The starting design was a 115-residue nanobody (VHH) modelled against a DUF2249 domain-containing protein from Gammaproteobacteria.

Target sequence: MGEVLLDVSALEAPEPLQRAIEAALALREGQYLRMHHRMRPVHLYPWLASEGFASDTRRHGEDCEVFIWRQDDTPAQRAAEAAASALPHWRE

Starting nanobody: QLQLVESGGGLVQAGGSMRLSCAASRNIALYTMGWHRQAPGKQRELVAKIVFTVGTYADSVKGRFTISRDNTKNTVYLQMNSLKVEDTAVYYCAAKEIPSGRLYWGQGTQVTVSS

In silico complex, binder last:
């Protein structure tokens, strides 16, 4: 009921952007998206903010793990932040 | 830079159907496309928007209106069924570029629903 997994690390642009946006829009109450990506999805962040989503980007090896949730969904936020805390912050 | 031209409006009886079209001057694949409307004396309101394959709707039109797009024709559509007098408004096409957030508007098309 909480975590939705999406791995776009093998996909070519613009498919990661499309898959991320479609998955974010499908989030139900209490859910957060955990997305594995080869790099920071810099074009996604402005869209997330404008559409009422929050995110937390973490390092996962040489790749990224991006956690996304609806910003007014407190249970999802708590679950996402708990899962994200196990990973180091992205340093950029 | 992006031009939007609406068509398909006109007069229709309550209970009827109408399809609006919005032709874009450039590729729309990376845009959120939408329809807004403004009735006399009221504020412009979002009716429907579509990003990639996902459409979302105002509560007042859910189940009656369907937004769709054809990227090969750079065109977005609004199918309006079970029309009500309250749907009378000028309908505007909007495009918001996903990376930049830049917003473009068409000039609008009048929809008049008579009882």
């Amino acid at each position: 009921m909480g975590e939705v997994l999406l791995d776009v690390s093998a996909l070519e642009a613009p498919e990661p952007l499309q898959r991320a946006i479609e998955a974010a829009l499908a989030l139900r109450e209490g859910q957060y998206l955990r997305m594995h990506h080869r790099m920071r999805p810099v074009h996604l962040y402005p869209w997330l903010a404008s559409e009422g989503f929050a995110s937390d980007t973490r390092r996962h090896g040489e790749d990224c793990e991006v956690f996304i949730w609806r910003q007014d969904d407190t249970p999802a936020q708590r679950a996402a932040e708990a899962a994200a805390s196990a990973l180091p912050h992205w340093r950029e | 830079q992006l031009q939007l031209v609406e068509s398909g409006g006109g007069l229709v009886q309550a209970g009827g159907s109408m399809r609006l079209s919005c032709a874009a001057s450039r590729n729309i694949a990376l845009y959120t496309m939408g329809w807004h409307r403004q009735a006399p004396g009221k504020q412009r309101e979002l009716v429907a928007k579509i990003v990639f394959t996902v459409g979302t709707y105002a509560d007042s039109v859910k189940g009656r209106f369907t937004i769709s797009r054809d990227n090969t024709k750079n065109t977005v559509y609004l199918q309006m069924n079970s029309l009500k007098v309250e749907d009378t408004a000028v309908y505007y096409c909007a495009a918001k570029e996903i990376p930049s957030g830049r917003l473009y508007w068409g000039q609008g098309t009048q929809v008049t629903v008579s009882s």

All structures here were predicted by computer, and every outcome was calculated from the modelled interface rather than measured. Residues are numbered sequentially along each chain, not by an antibody scheme.

The nanobody sat against a largely helical face of the target. In CDR2, Val51 touched the target's Ile21, Phe52 lay across its Gln18, Ile21 and Glu22, and Val54 rested against its Glu22 and Leu25. Binder Thr53 made hydrogen bonds to target Glu22, including through the backbone, and binder Lys49 formed a salt bridge with target Glu51. From CDR3, Ile98 met the target's Ile21 and Trp47, and Pro99 its His43. Each design below was made from the current lead and compared with it, beginning with this one.

## Design 1: I98V

The CDR3 substitution I98V ranked far lower than the starting design. Isoleucine had nestled against the target's Ile21 and Trp47, whereas with valine the nanobody could not be placed reliably. Valine is one carbon smaller and may have underfilled this hydrophobic spot. The starting design remained the lead.

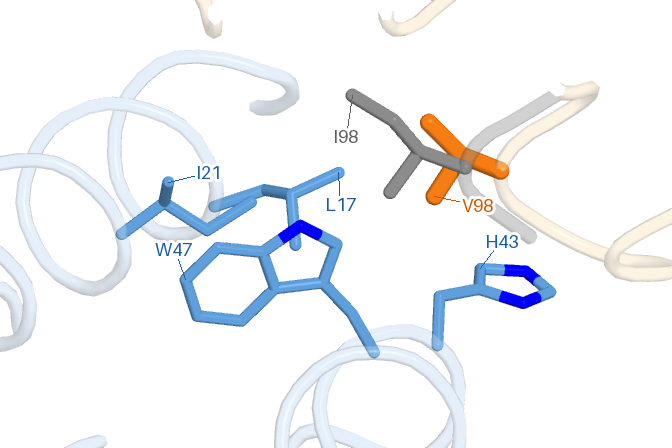
I98V laid onto the earlier design's pose, with the old side chain in gray, the new one in orange, and target Leu17, Ile21, His43 and Trp47 in blue. Throughout, dashed lines are the polar contacts of just the one model drawn; only those that persist from model to model count as bonds in the text.

## Design 2: V54W

V54W, in CDR2, was expected to hurt binding badly. The compact valine had leaned on target Glu22 and Leu25, and the tryptophan variant had no dependable binding geometry. An indole ring may simply be too large to lie against the helix here. Val54 was kept.

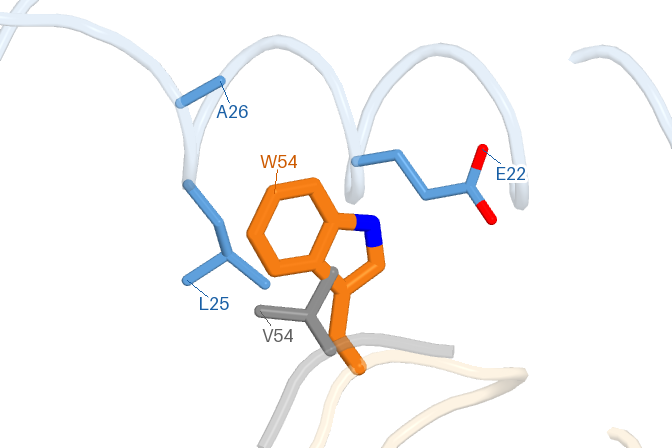
V54W beside target Glu22, Leu25 and Ala26.

## Design 3: A29F

With A29F in CDR1, predicted affinity increased. Alanine had made no consistent contact, but phenylalanine reached the target's loop residue Pro14 and helical Gln18. An aromatic face is a good partner for a proline ring, and the added nonpolar surface probably outweighed the loss of binder Val54's contact with target Glu22. This design became the current lead.

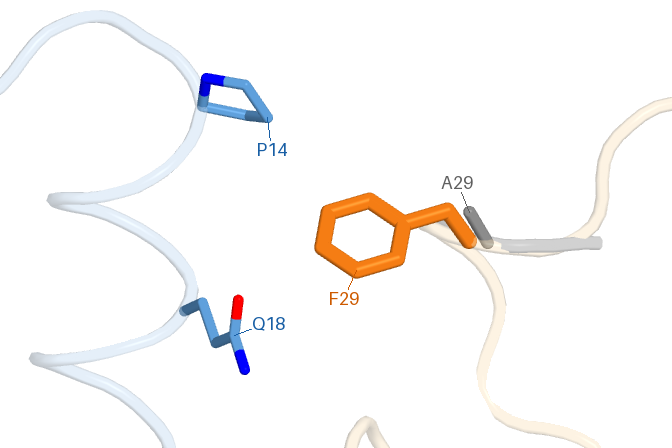
A29F with target Pro14 and Gln18.

## Design 4: F52S, K96Y and I98W

Combining F52S in CDR2 with K96Y and I98W in CDR3 was predicted to destabilize the complex severely. In the lead, Phe52 covered the target's Gln18, Ile21 and Glu22, Lys96 grazed its Ser50, and Ile98 touched its Leu17 as well as Ile21 and Trp47. No trustworthy arrangement emerged for the variant. It removed a ring from one loop and added bulk to the other, so the blame could not be assigned to any single substitution. None was carried forward.

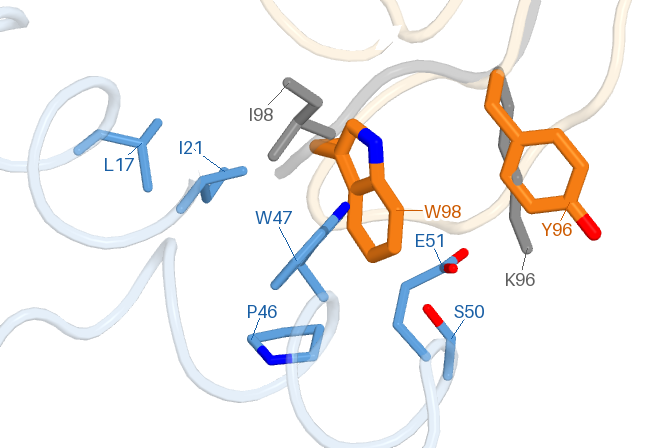
I98W and K96Y laid onto the earlier design's pose, among target Leu17, Ile21, Pro46, Trp47, Ser50 and Glu51.

## Design 5: I98Y

The I98Y design was expected to be a much weaker binder and was dropped. Isoleucine had fitted among the target's Leu17, Ile21 and Trp47, while tyrosine left the nanobody's position uncertain. A broad, flat ring with a polar tip plausibly matches this patch less well than a branched aliphatic chain.

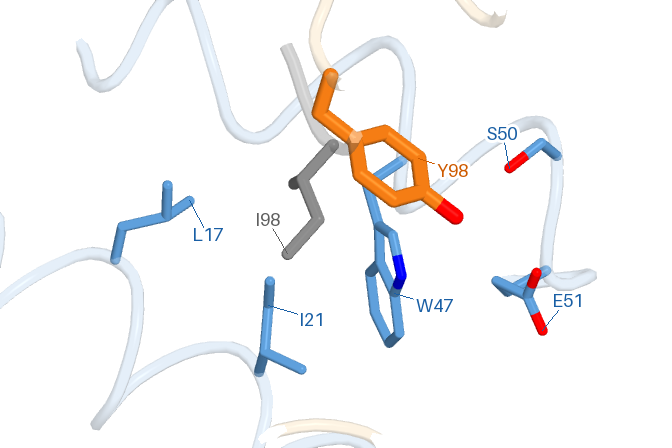
I98Y superimposed on the earlier design's pose, near target Leu17, Ile21, Trp47, Ser50 and Glu51.

## Design 6: I98V

I98V, now in the presence of Phe29, again ranked far lower. Isoleucine's contacts with target Leu17, Ile21 and Trp47 gave way to a model too uncertain to interpret. Since smaller and larger replacements both fared poorly, the site appeared to select for shape as well as hydrophobicity. Ile98 stayed.

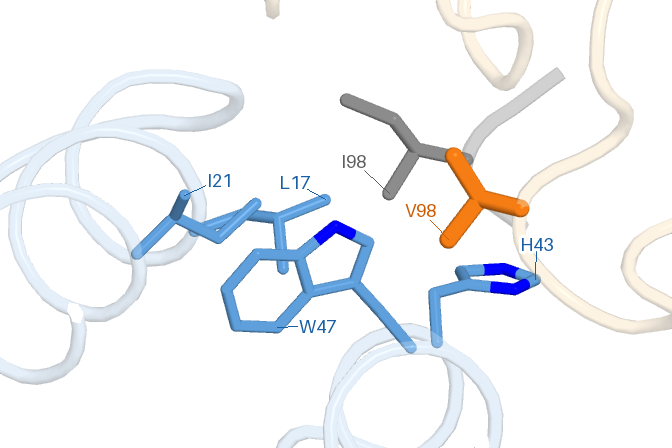
I98V with target Leu17, Ile21, His43 and Trp47.

## Design 7: G101L

The CDR3 substitution G101L was predicted to stabilize the complex. Glycine had offered no lasting contact, whereas leucine settled against target Pro46 and Ser50, probably covering helix surface that had gone unused. Elsewhere, binder Val54 regained target Glu22, and binder Phe29 lost target Gln18. The current lead now carried A29F and G101L.

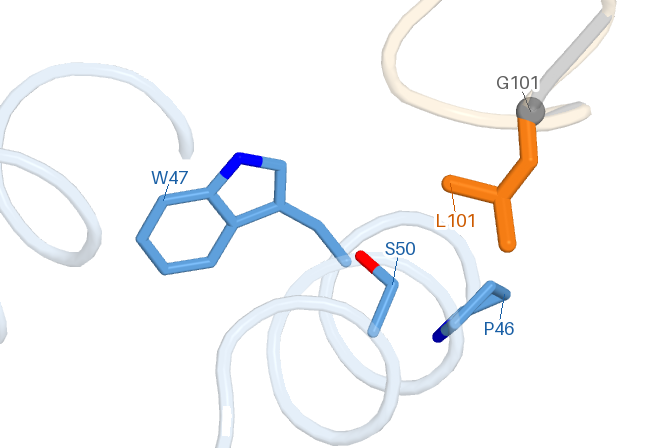
G101L next to target Pro46, Trp47 and Ser50.

## Design 8: K96R

Predicted affinity was essentially unchanged by K96R in CDR3. Neither the lead's lysine nor the new arginine engaged the target consistently, and the positive charge was preserved. Binder Val54 slipped away from target Glu22 at no evident cost. The lead was retained.

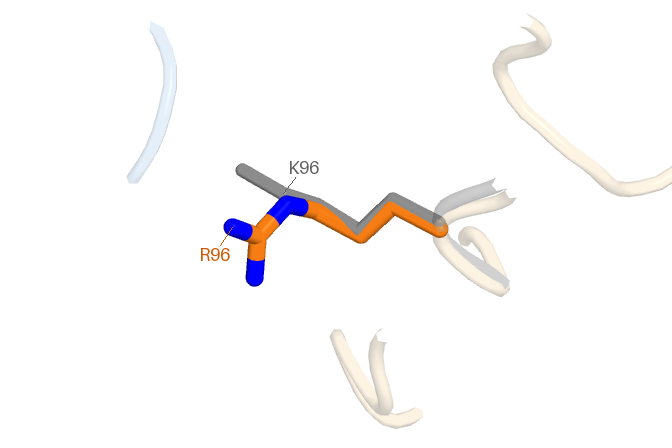
K96R, with no target residue close enough to be drawn.

## Design 9: V51Y

Predicted affinity decreased sharply with V51Y in CDR2. Valine had touched only the target's Ile21. Tyrosine kept that contact, reached target Leu25, Trp47 and Glu51, and hydrogen-bonded to Glu51. These added contacts did not explain the result, although crowding or the cost of burying polar groups could have contributed. Touching more of the target does not guarantee a better fit, and Val51 was kept.

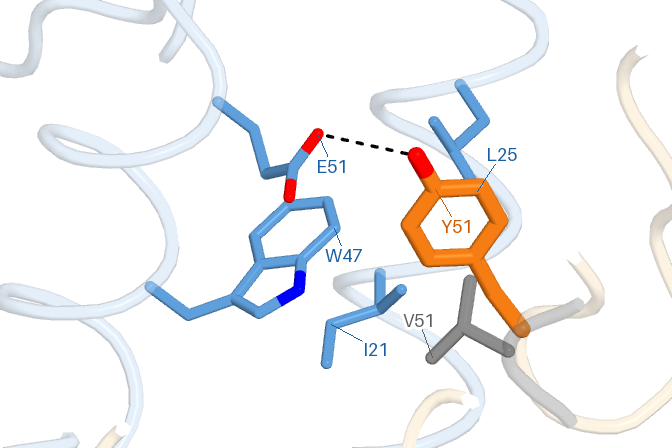
V51Y among target Ile21, Leu25, Trp47 and Glu51.

## Design 10: F52L

F52L, in CDR2, was expected to hurt greatly. The phenyl ring had spanned target Gln18, Ile21 and Glu22, but with leucine the prediction did not settle on a credible complex. Leucine is also hydrophobic, which suggested that the ring's size or flatness mattered. The lead did not change.

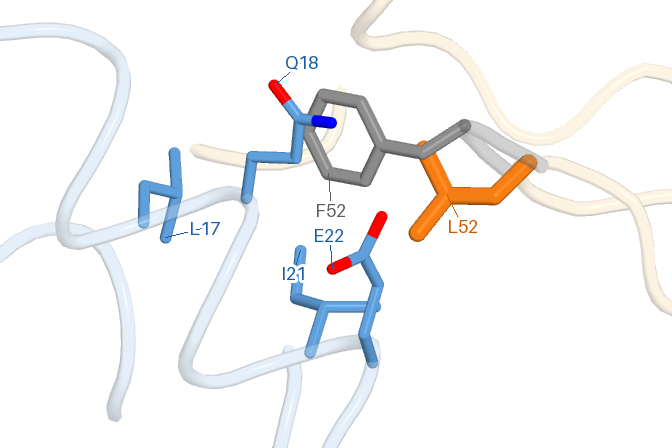
F52L facing target Leu17, Gln18, Ile21 and Glu22.

## Design 11: F52Y

The F52Y design ranked far below the current lead. Tyrosine met the same target residues as phenylalanine, namely Gln18, Ile21 and Glu22, so the contacts offered no explanation. The extra hydroxyl may have been hard to accommodate. An aromatic ring alone was evidently not enough, and Phe52 remained.

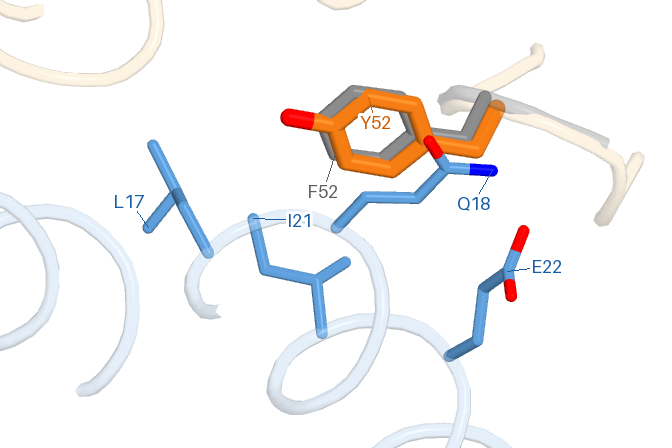
F52Y alongside target Leu17, Gln18, Ile21 and Glu22.

## Design 12: L101E

With L101E in CDR3, the nanobody was expected to be a weaker binder. Glutamate still lay against target Pro46, and it replaced leucine's packing against Ser50 with a hydrogen bond. Binder Lys96 gained a hydrogen bond to target Ser50 and a salt bridge to Glu51, while binder Ile98 lost target Ile21. Polar interactions must compete with water, and these probably failed to repay the lost hydrophobic contact. Leu101 was kept.

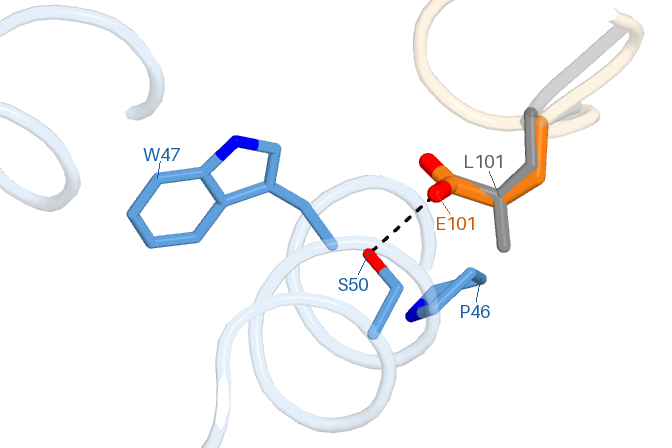
L101E near target Pro46, Trp47 and Ser50.

## Design 13: T56S, K96R and S100T

Together, T56S in CDR2 and K96R and S100T in CDR3 were expected to help. None of these positions held a persistent target contact before or after, and binder Val54 lost target Glu22, so the contacts did not account for the gain. An effect on loop shape was possible. K96R alone had been neutral, but the individual roles in this combination were unresolved. All three substitutions passed into the new lead.

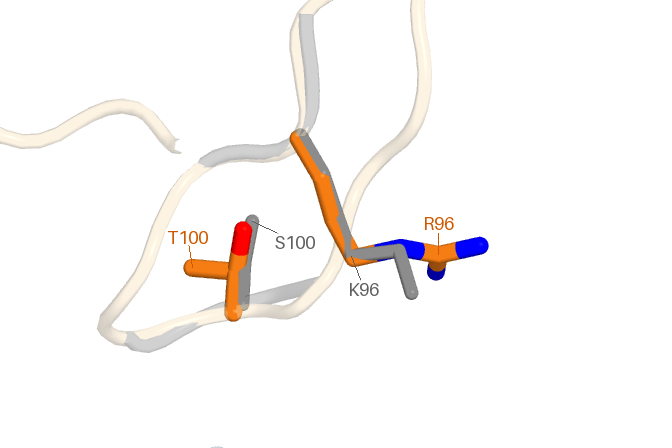
K96R and S100T, with no target residue near enough to appear.

## Design 14: F52L

On the new lead, F52L was predicted to destabilize the complex strongly. This time leucine could be placed, and it touched target Gln18, Ile21 and Glu22 as phenylalanine had. However, binder Thr53 lost its hydrogen bonds to target Glu22, and binder Ile98 lost target Leu17. The ring may therefore have helped hold other interface residues in position. The substitution was discarded.

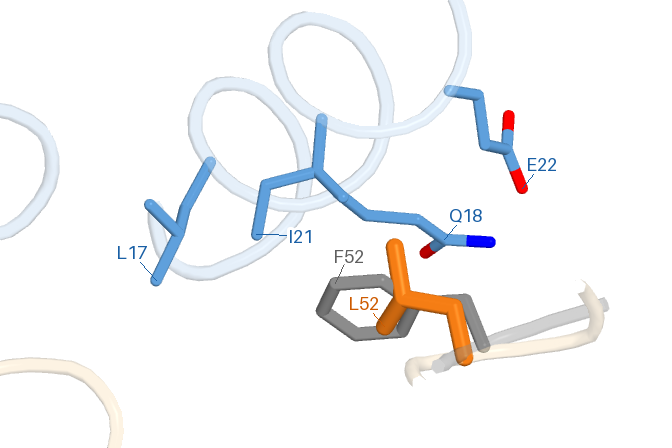
F52L with target Leu17, Gln18, Ile21 and Glu22.

## Design 15: R102E

R102E, in CDR3, ranked about level with the current lead. Neither arginine nor glutamate was in regular contact with the target, which probably explained why even a charge reversal mattered so little. Arg102 stayed.

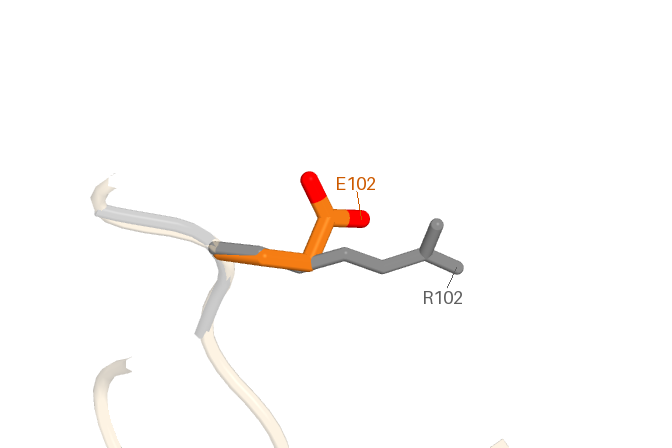
R102E, with no target residue within drawing range.

## Design 16: F52S

F52S on its own caused a large decrease in predicted affinity. Serine touched and hydrogen-bonded to target Glu22 but gave up the ring's contacts with Gln18 and Ile21. The backbone hydrogen bond between binder Thr53 and target Glu22 also disappeared, as did binder Ile98's contact with target Leu17. A small polar group apparently could not replace the broad phenyl surface, and the lead stood.

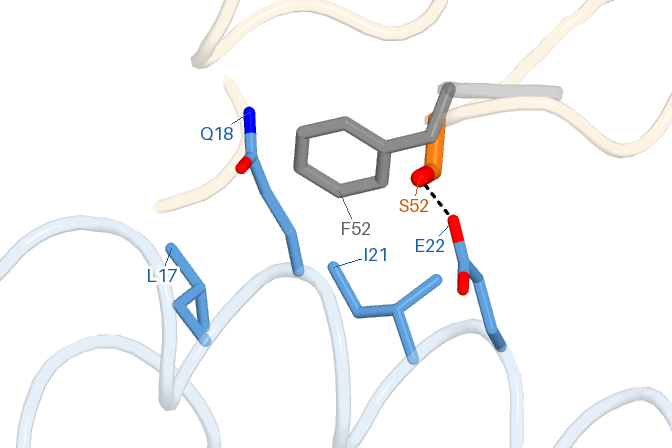
F52S opposite target Leu17, Gln18, Ile21 and Glu22.

## Design 17: P99L

The CDR3 substitution P99L was expected neither to help nor to hurt. Leucine took over proline's contact with target His43, suggesting that either nonpolar side chain could serve. Binder Phe29 lost target Pro14, and binder Thr53 lost its backbone hydrogen bond to target Glu22, yet the outcome did not reflect these losses. Pro99 was retained.

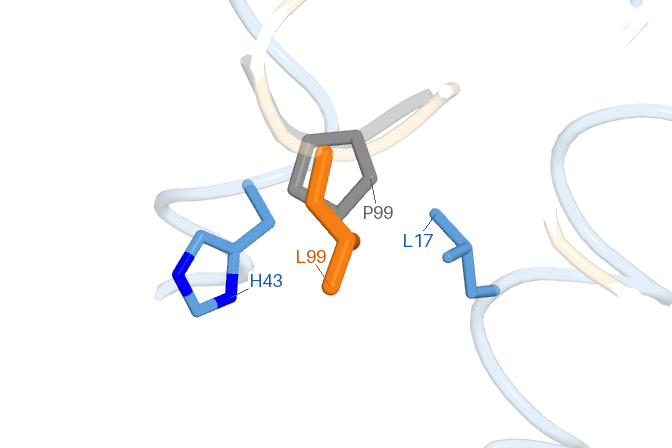
P99L beside target Leu17 and His43.

## Design 18: F29W

F29W, in CDR1, left predicted affinity about where it was. Phenylalanine had rested on target Pro14, whereas tryptophan only brushed Pro14 and Gln18. Binder Val54 recovered its contact with target Glu22. The larger ring brought no clear advantage and was not adopted.

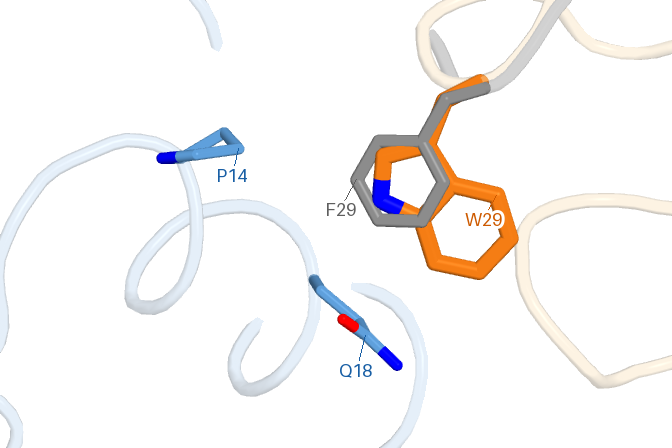
F29W near target Pro14 and Gln18.

## The final design

Design 13 was the best overall and ranked far higher than the starting nanobody. It carried A29F, T56S, K96R, S100T and G101L, and its interface was predicted with confidence.

Final nanobody: QLQLVESGGGLVQAGGSMRLSCAASRNIFLYTMGWHRQAPGKQRELVAKIVFTVGSYADSVKGRFTISRDNTKNTVYLQMNSLKVEDTAVYYCAAREIPTLRLYWGQGTQVTVSS

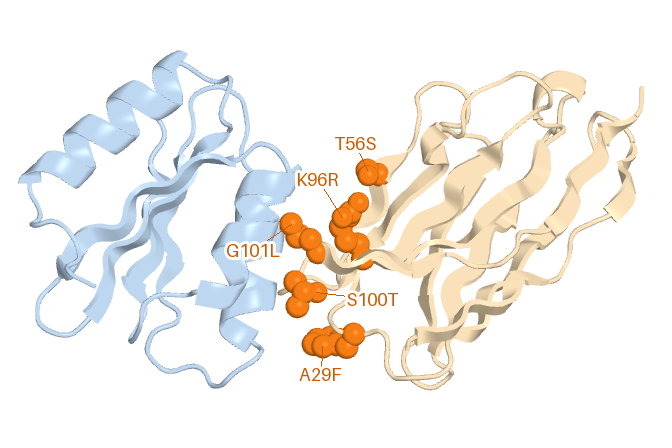
The whole final complex, with the target in pale blue, the binder in pale orange, and side chains that differ from the start as orange spheres.

## What this target wants from a binder

The predictions favored a closely fitted hydrophobic core around target Ile21. Binder Phe52 lay across the target's Gln18, Ile21 and Glu22, and binder Ile98 sat among its Leu17, Ile21 and Trp47. Every replacement tried at either position ranked far lower, even conservative ones. Compact valines were preferred to the large aromatics tried at binder positions 51 and 54. The hydrogen bonds from binder Thr53 to target Glu22 and the salt bridge from binder Lys49 to target Glu51 were present at both start and finish, though neither binder residue was varied.

The predicted gains that could be traced to contacts came from adding nonpolar side chains at the rim: an aromatic at binder position 29, which along with Leu30 met target Pro14, and leucine at 101 against target Pro46 and Ser50. Binder positions 96, 99 and 102 tolerated arginine, leucine and glutamate, respectively. Overall, the predictions favored preserving the core and extending its edges, while avoiding resized core side chains, extra bulk in CDR2, and the exchange of hydrophobic packing for polar contacts.